# A minibinder against an OmpA family protein from Acidimicrobiia

Target sequence: MIATFDVDTITLSGTVPSQAAADRLGALALANSKTPASLVNFLGINPNVPKSVGVRVIELTSARFPENSAVILPDHALEFDRVATVMEALPNVTALVIGHADQRGSPEDNFAISDARARATVSYLVGQGIDPDRLSSRAVGESDLLMLNNDKTAFALNRRTEFVFYGLIADT

Starting binder: DEYFDRLFRIDIEFGDKVYTFFGVRRESPGSGRVRFEIFSDPEDFDKSDPALSEYVFSLLYLILFLFL

A model of the two together, with the target as the first chain:
């Protein structure tokens, strides 16, 4: 399956739970277009589709935390700034921040660093203006590895926080 | 053209069910065109509920717009 975004036209298709959700998706697609574009909105309405759903987005090539650190590096901050921008545009969205560690070290140490990473991420987003009541955190240590390889590339990818977003297409 | 490739995973969760999408975002250096290639098989969806499958695809497109 391939989605293509042409410079002149954004076409939306599929099913959403309400006309309000269809209109909101269309407005967001236009607002996030990098170039002037027209919208063709073919979204259908089905109120029986789920309204509450969690979404996790993982960028597999983005910067991660340093070893044994919860310091947010400048390249990593760009990812969190993007999250803040989306949450500001969508005031009903909430996020669960999940902290992770790589497979090295003790489970106790990995839980502690993963908790520190999740809390640092939440603090960063609050500093960007996101209401703390819209954020929660969880630490999982090394129990949910993104990459299983025992090499430096996998370790770097596992030293991360992930977001589960709720209310992206929620009807008010 | 690995310089402009962004690899991603998207999990869409409904209660006990999770739909996982892997893909790549490619941006053309000259034109700025963006193409998403999704490697998930549509047959992973429950074909007995096409409205749910369409809703999942709608969410996928929204996520590509907002986060990628």
């Amino acid at each position: 399956m391939i989605a293509t975004f042409d410079v002149d036209t954004i076409t939306l298709s599929g099913t959403v739970p309400s006309q309000a959700a269809a209109d909101r998706l269309g407005a967001l697609a236009l607002a996030n277009s990098k170039t002037p574009a027209s919208l063709v909105n073919f979204l259908g309405i089905n109120p029986n589709v789920p309204k509450s759903v969690g979404v996790r987005v993982i960028e597999l090539t983005s910067a991660r935390f340093p070893e044994n650190s919860a310091v947010i590096l400048p390249d990593h901050a760009l990812e969190f700034d993007r999250v803040a921008t989306v949450m500001e545009a969508l005031p009903n969205v909430t996020a669960l921040v999940i902290g992770h560690a790589d497979q090295r070290g003790s489970p106790e140490d990995n839980f502690a660093i993963s908790d520190a990473r999740a809390r640092a991420t939440v603090s960063y987003l609050v500093g960007q203006g996101i209401d703390p009541d819209r954020l929660s955190s969880r630490a999982v240590g090394e129990s949910d590895l993104l990459m299983l390889n025992n090499d430096k590339t996998a370790f770097a990818l596992n030293r991360r926080t992930e977001f589960v977003f709720y209310g992206l297409i929620a009807d008010t | 053209d690995e310089y402009f490739d962004r690899l991603f995973r998207i999990d869409i969760e409904f209660g006990d069910k999770v739909y996982t999408f892997f893909g790549v975002r490619r941006e053309s250096p000259g034109s700025g065109r963006v193409r998403f290639e999704i490697f998930s098989d549509p047959e992973d969806f429950d074909k007995s509920d096409p409205a749910l499958s369409e809703y999942v695809f709608s969410l996928l497109y929204l996520i590509l717009f907002l986060f990628l």

Nothing here was tested at the bench, and all structures and effects on binding are computed predictions.

## The first strand and the helix

Design 1, R9D+L59W+F67V, ranked far worse than the start, and the model could not place it reliably. Binder R9, in the first strand, had paired its backbone with target I58. In the helix, L59 had rested against target V53 and I169, and F67 against target V57, V86, F165 and L168. Valine probably underfilled that hydrophobic patch, though any of the three substitutions could have been responsible.

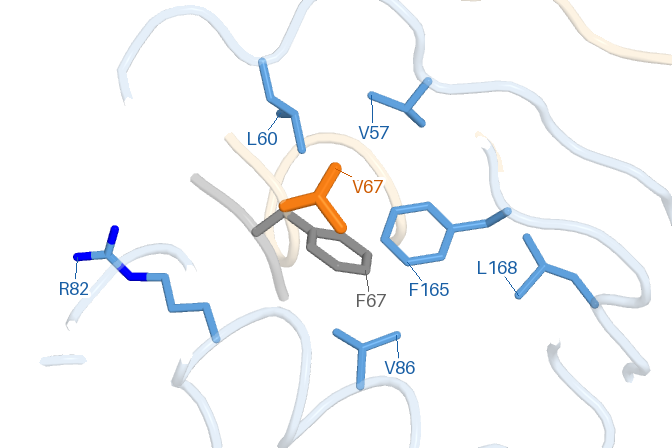
F67V beside target V57, V86, F165 and L168, with the old side chain gray, the new one orange and target residues blue. These views use one predicted model apiece and draw its polar contacts as dashes; a bond that most other predictions lack is treated as absent in the text.

R6Y+I10R, both in the first strand, made design 2 strongly disfavored, with an uncertain binding mode. Tyrosine could not keep R6's salt bridge to target E59. I10 had only grazed target V55, R56 and V57, but arginine there may have been repelled by R56 or forced into nonpolar surroundings.

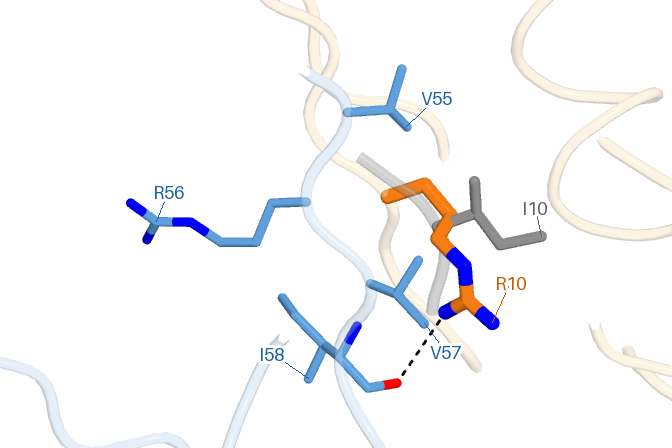
I10R near target V55, R56, V57 and I58.

## The third strand and its surroundings

Design 3 carried S40F, ranked better and became the running best. Neither serine nor phenylalanine held a lasting target contact from this loop after the third strand, and binder I63 lost touch with target V57. The contacts did not explain the gain.

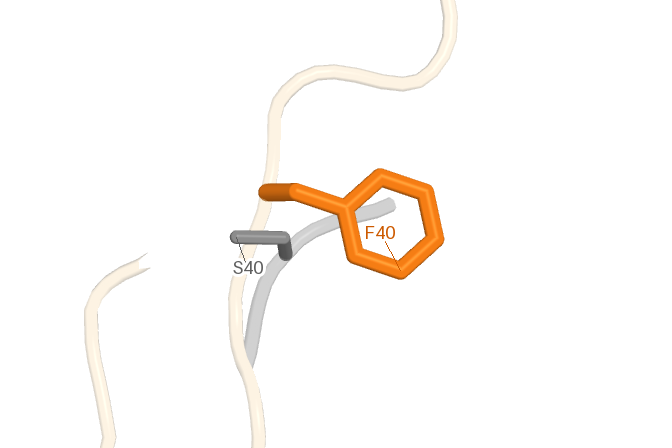
S40F, with no target residue close enough to draw.

In design 4, the third-strand substitution R33Q left the ranking about level and was not kept. Arginine had lain against target T4, while the shorter glutamine found no stable partner. Elsewhere the binder gained packing with target M1 and F5 but lost hydrogen bonds to target T15, changes that may have offset each other.

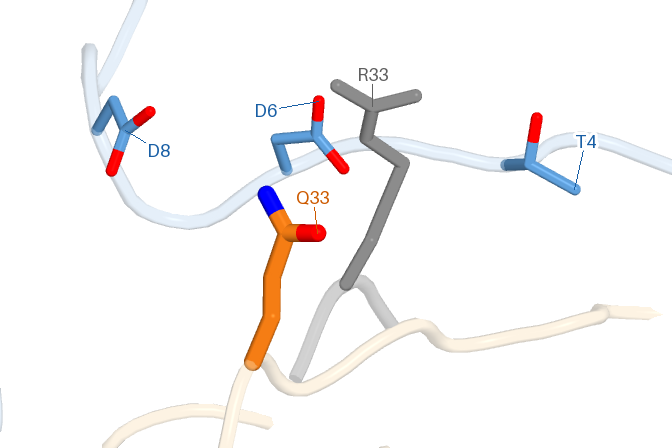
R33Q near target T4, D6 and D8.

R33Q+E54L+F57W, design 5, was computed to be roughly neutral and was also set aside. Q33 just brushed target D8. In the helix, position 54 traded a hydrogen bond to target T15 for nonpolar contact with target G14, and the larger ring at 57 lay against target A3 and F5 instead of M1.

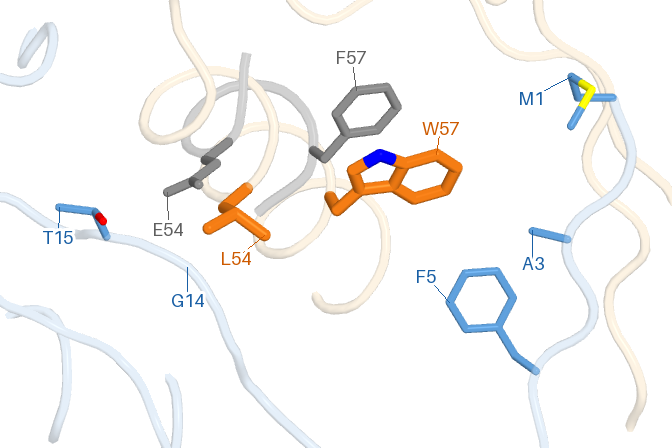
E54L+F57W with target M1, A3, F5, G14 and T15.

With R35K in design 6, the calculation showed no real preference, so the running best stood. This third-strand arginine had leaned on target I2, whereas lysine kept the charge and only skimmed target A3 and T4. The I2 contact therefore seemed dispensable.

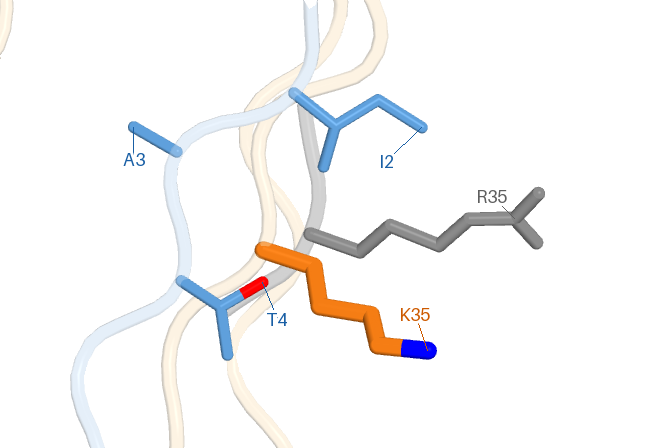
R35K near target I2, A3 and T4.

Design 7, R6D+F36Y+L62Y, was far inferior by the score and gave no trustworthy complex. Aspartate replaced the salt bridge partner of target E59 with a like charge. Third-strand F36 had contacted target A3 and F5, and helix residue L62 target L25 and I169, so both tyrosines brought hydroxyls to nonpolar sites. Each change was a plausible cause.

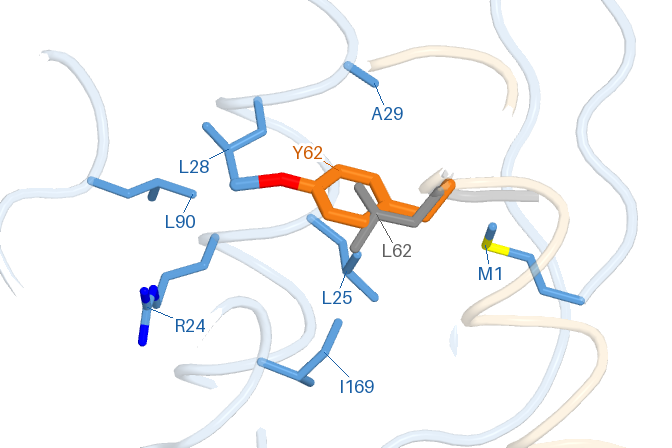
L62Y among target L25, L28, A29, L90 and I169.

## Hydrophobic side chains of the sheet and helix

F22K, in the second strand, made design 8 rank worse. Phenylalanine had made only glancing contact with target L60, and lysine had no consistent partner. Binder hydrogen bonds to target T61 and T15 disappeared, despite new packing with target M1 and F5. The ring may have helped support the binder's own fold.

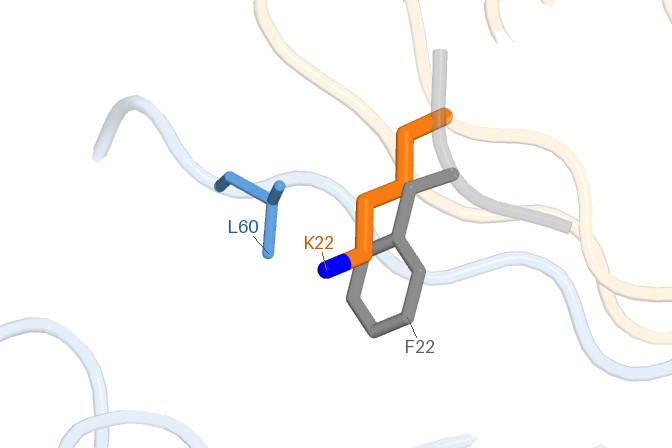
F22K near target L60.

The first-strand substitution F8E in design 9 was computed to be highly unfavorable, leaving the binder's placement in doubt. F8 had scarcely touched target I58, E59 and L60, but it lay between two residues that paired with the target backbone. Glutamate may have disrupted hydrophobic support for that strand or been repelled by target E59.

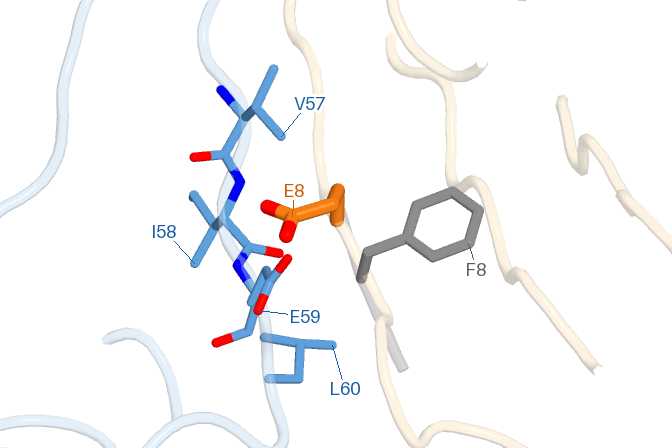
F8E near target V57, I58, E59 and L60, with the variant laid onto the earlier design's pose.

Design 10 combined F36L+Y55F+L60I and was inferior by the score. Leucine at 36 reached the target only marginally, giving up the ring's packing with target A3 and F5. In the helix, removing the hydroxyl at 55 ended a hydrogen bond to the target P50 backbone, and contacts with target V16 and P17 went too. Neither side chain at binder position 60 engaged the target steadily. The first two changes looked the likelier causes, though neither was tested alone.

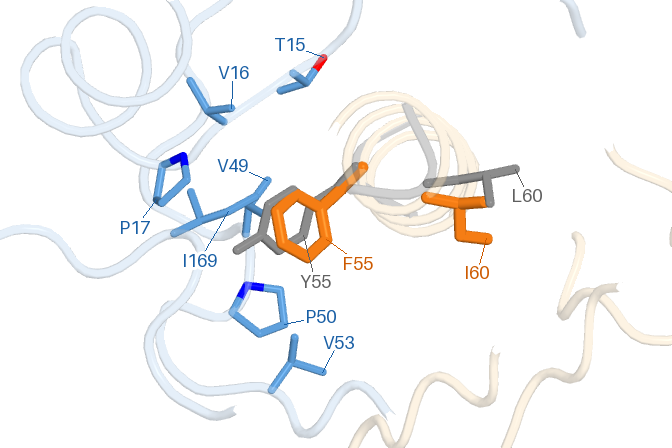
Y55F+L60I with target V16, P17, V49, P50 and I169.

The calculation disfavored L60H, design 11. Leucine at this helix position had no persistent target contact, and histidine merely grazed target S13, while binder L68 lost touch with target E59. These contacts explained little, though the more polar histidine may have fitted the binder's own packing less well.

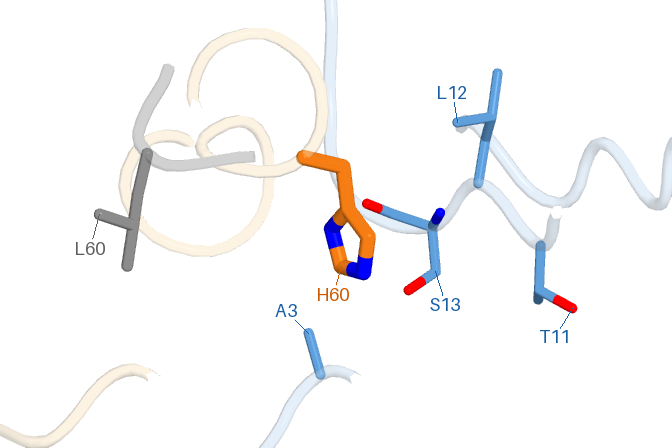
L60H near target A3, T11, L12 and S13, with the old binder laid onto the new pose.

## The paired strands and nearby positions

L7H+E13I, design 12, was favored by the calculation and became the running best. Both first-strand positions kept their backbone pairing, with target L60 and G54 respectively, although H7 lacked leucine's contacts with target T61 in this model. Isoleucine at 13 replaced a salt bridge to target R56 with nonpolar contact, and binder D11 took up a salt bridge with that arginine. The handover may have helped, but the substitutions were not tried separately.

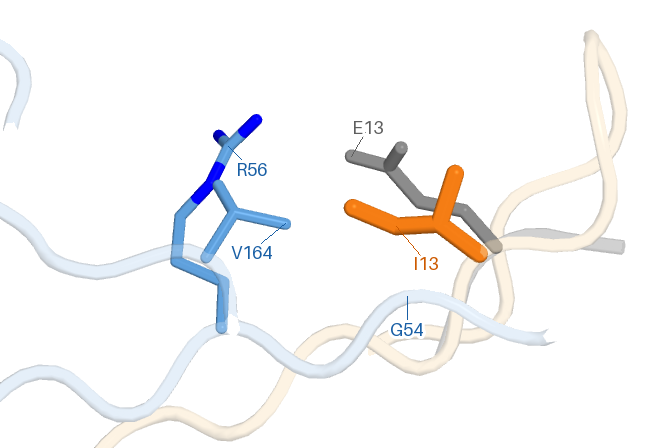
E13I with target G54, R56 and V164.

Design 13 added F14I+I38Y+I63V and proved superior by the score, taking over as the running best. At the end of the first strand, I14 still met target P50 and V53, and in the helix V63 still met target V55. Third-strand Y38 reached target M1, which isoleucine had not reliably done in the running best. Binder Y55 gained target V53 but lost P17, and I13 left target R56. Smaller side chains apparently sufficed at 14 and 63, but the credit belonged to the set.

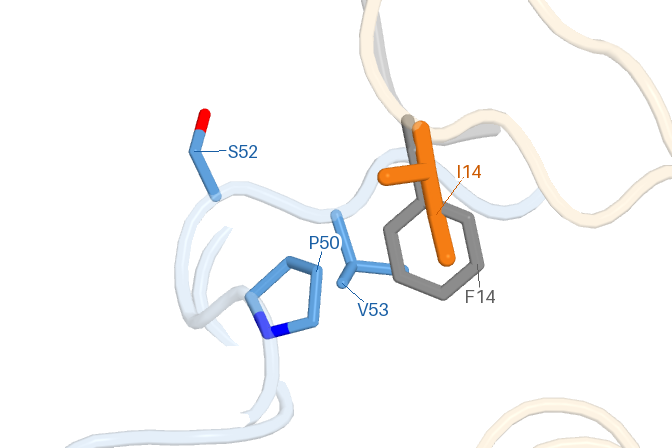
F14I beside target P50, S52 and V53.

E37R in design 14 made little difference to the ranking and was dropped. The third-strand glutamate had hardly touched target I2, and arginine formed no lasting contact. The charge at this position seemed to matter little.

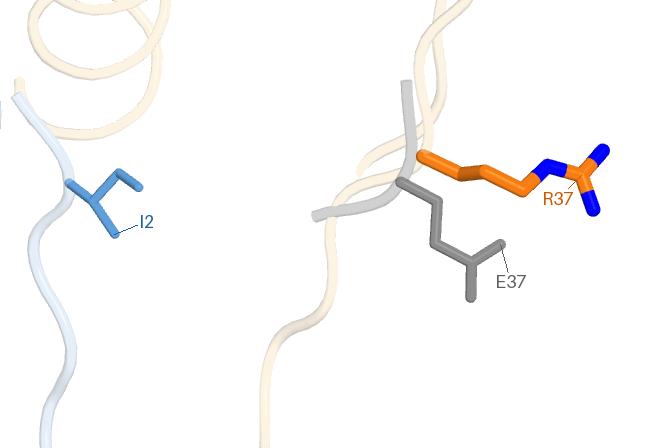
E37R near target I2.

Design 15, D11L, ranked far worse. Leucine preserved the first strand's backbone pairing and packing with target R56, but could not form aspartate's salt bridge. A hydrogen bond from the H7 backbone to target T61, present in the running best, also vanished. The likeliest explanation was that R56 had lost its acidic partner, particularly with E13 already gone.

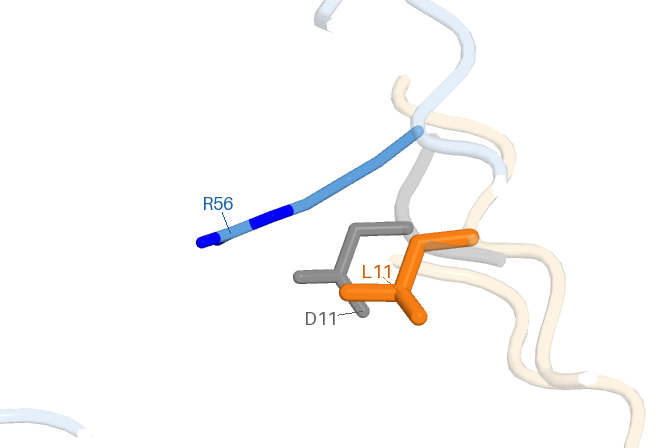
D11L beside target R56.

For design 16, E2K was computed to be about neutral and was not retained. This loop position near the binder's N terminus had no regular target contact with either charge. Binder L66 gained contact with target L90, to no evident benefit.

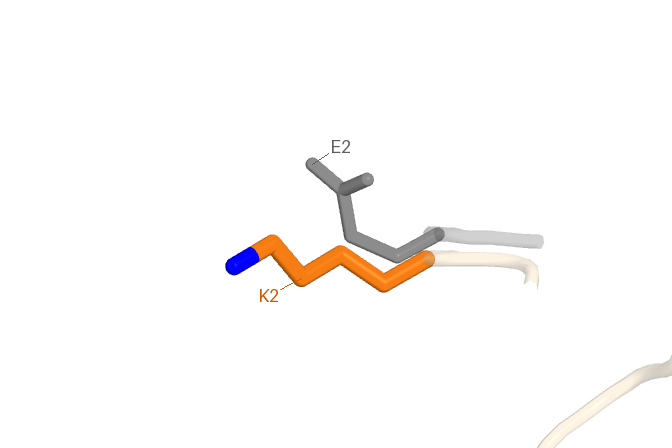
E2K, with no target residue within drawing range.

H7L+D11L, design 17, was heavily disfavored. The restored leucine at 7 still paired with target L60 and lay against L60 and T61, but lacked the backbone hydrogen bond to T61. Position 11 again lost its salt bridge to target R56. D11L alone had caused a large drop, so this result said little about position 7.

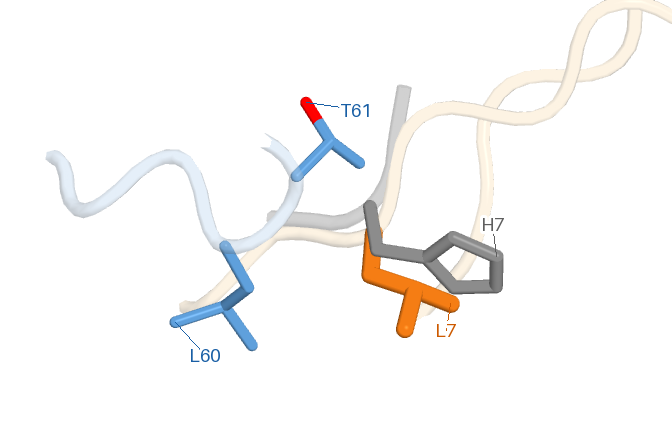
H7L beside target L60 and T61.

With F8I, design 18 ranked worse. Like phenylalanine, isoleucine only brushed the target strand around I58 and L60, and binder R9 gained contact with target L60. Together with F8E, this suggested that position 8 benefited from a large aromatic side chain, perhaps to brace the first strand.

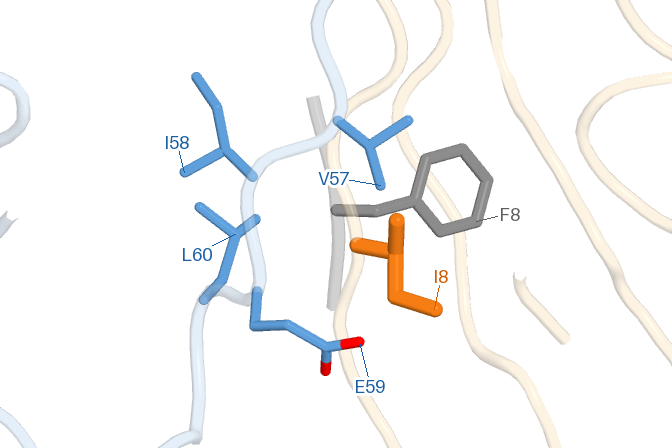
F8I near target V57, I58, E59 and L60.

## The whole interface

Design 13 was the best overall, carrying L7H+E13I+F14I+I38Y+S40F+I63V. It ranked far better than the start, and its interface was predicted with confidence.

Final binder: DEYFDRHFRIDIIIGDKVYTFFGVRRESPGSGRVRFEYFFDPEDFDKSDPALSEYVFSLLYLVLFLFL

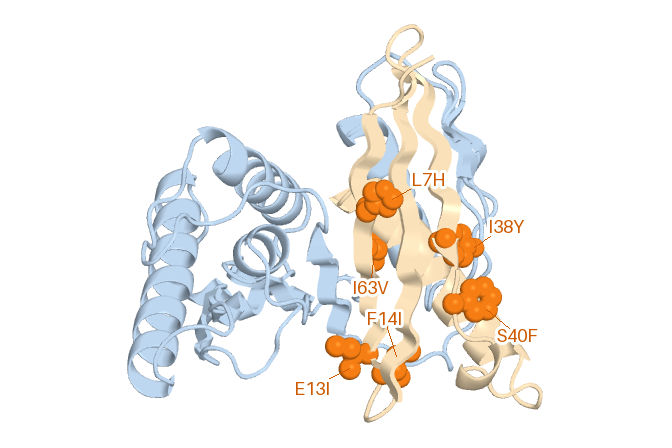
The final complex, with the target pale blue, the binder pale orange and side chains that differ from the start as orange spheres.

The predictions favored a binder that paired backbones at two sites: positions 7, 9, 11 and 13 with target L60, I58, R56 and G54, and positions 34 and 36 with target F5 and A3. The clearest side-chain preference was aspartate at 11, opposite target R56. Binder R6 supplied a matching charge for target E59, though it was only ever replaced alongside other residues.

The remaining interface was mostly nonpolar. Binder I14, L59 and V63 covered the target surface around P50, V53 and V55, while L62, F65, L66 and F67 met the region spanning target L25, A29, V57, V86 and F165. Aromatic F36 and Y38 lay along the target's N-terminal segment, and Y55 hydrogen-bonded to the target P50 backbone. Support for these choices came from modelled contacts and combined substitutions.

The calculation favored keeping binder F8, F22 and L60 and adopting F40, despite their scant target contact, and tolerated the changes tried at 2, 33, 35 and 37. By these predictions, the main things to avoid were removing the acid at 11 and putting charged or polar groups in place of the hydrophobic side chains at 8, 22 and 60.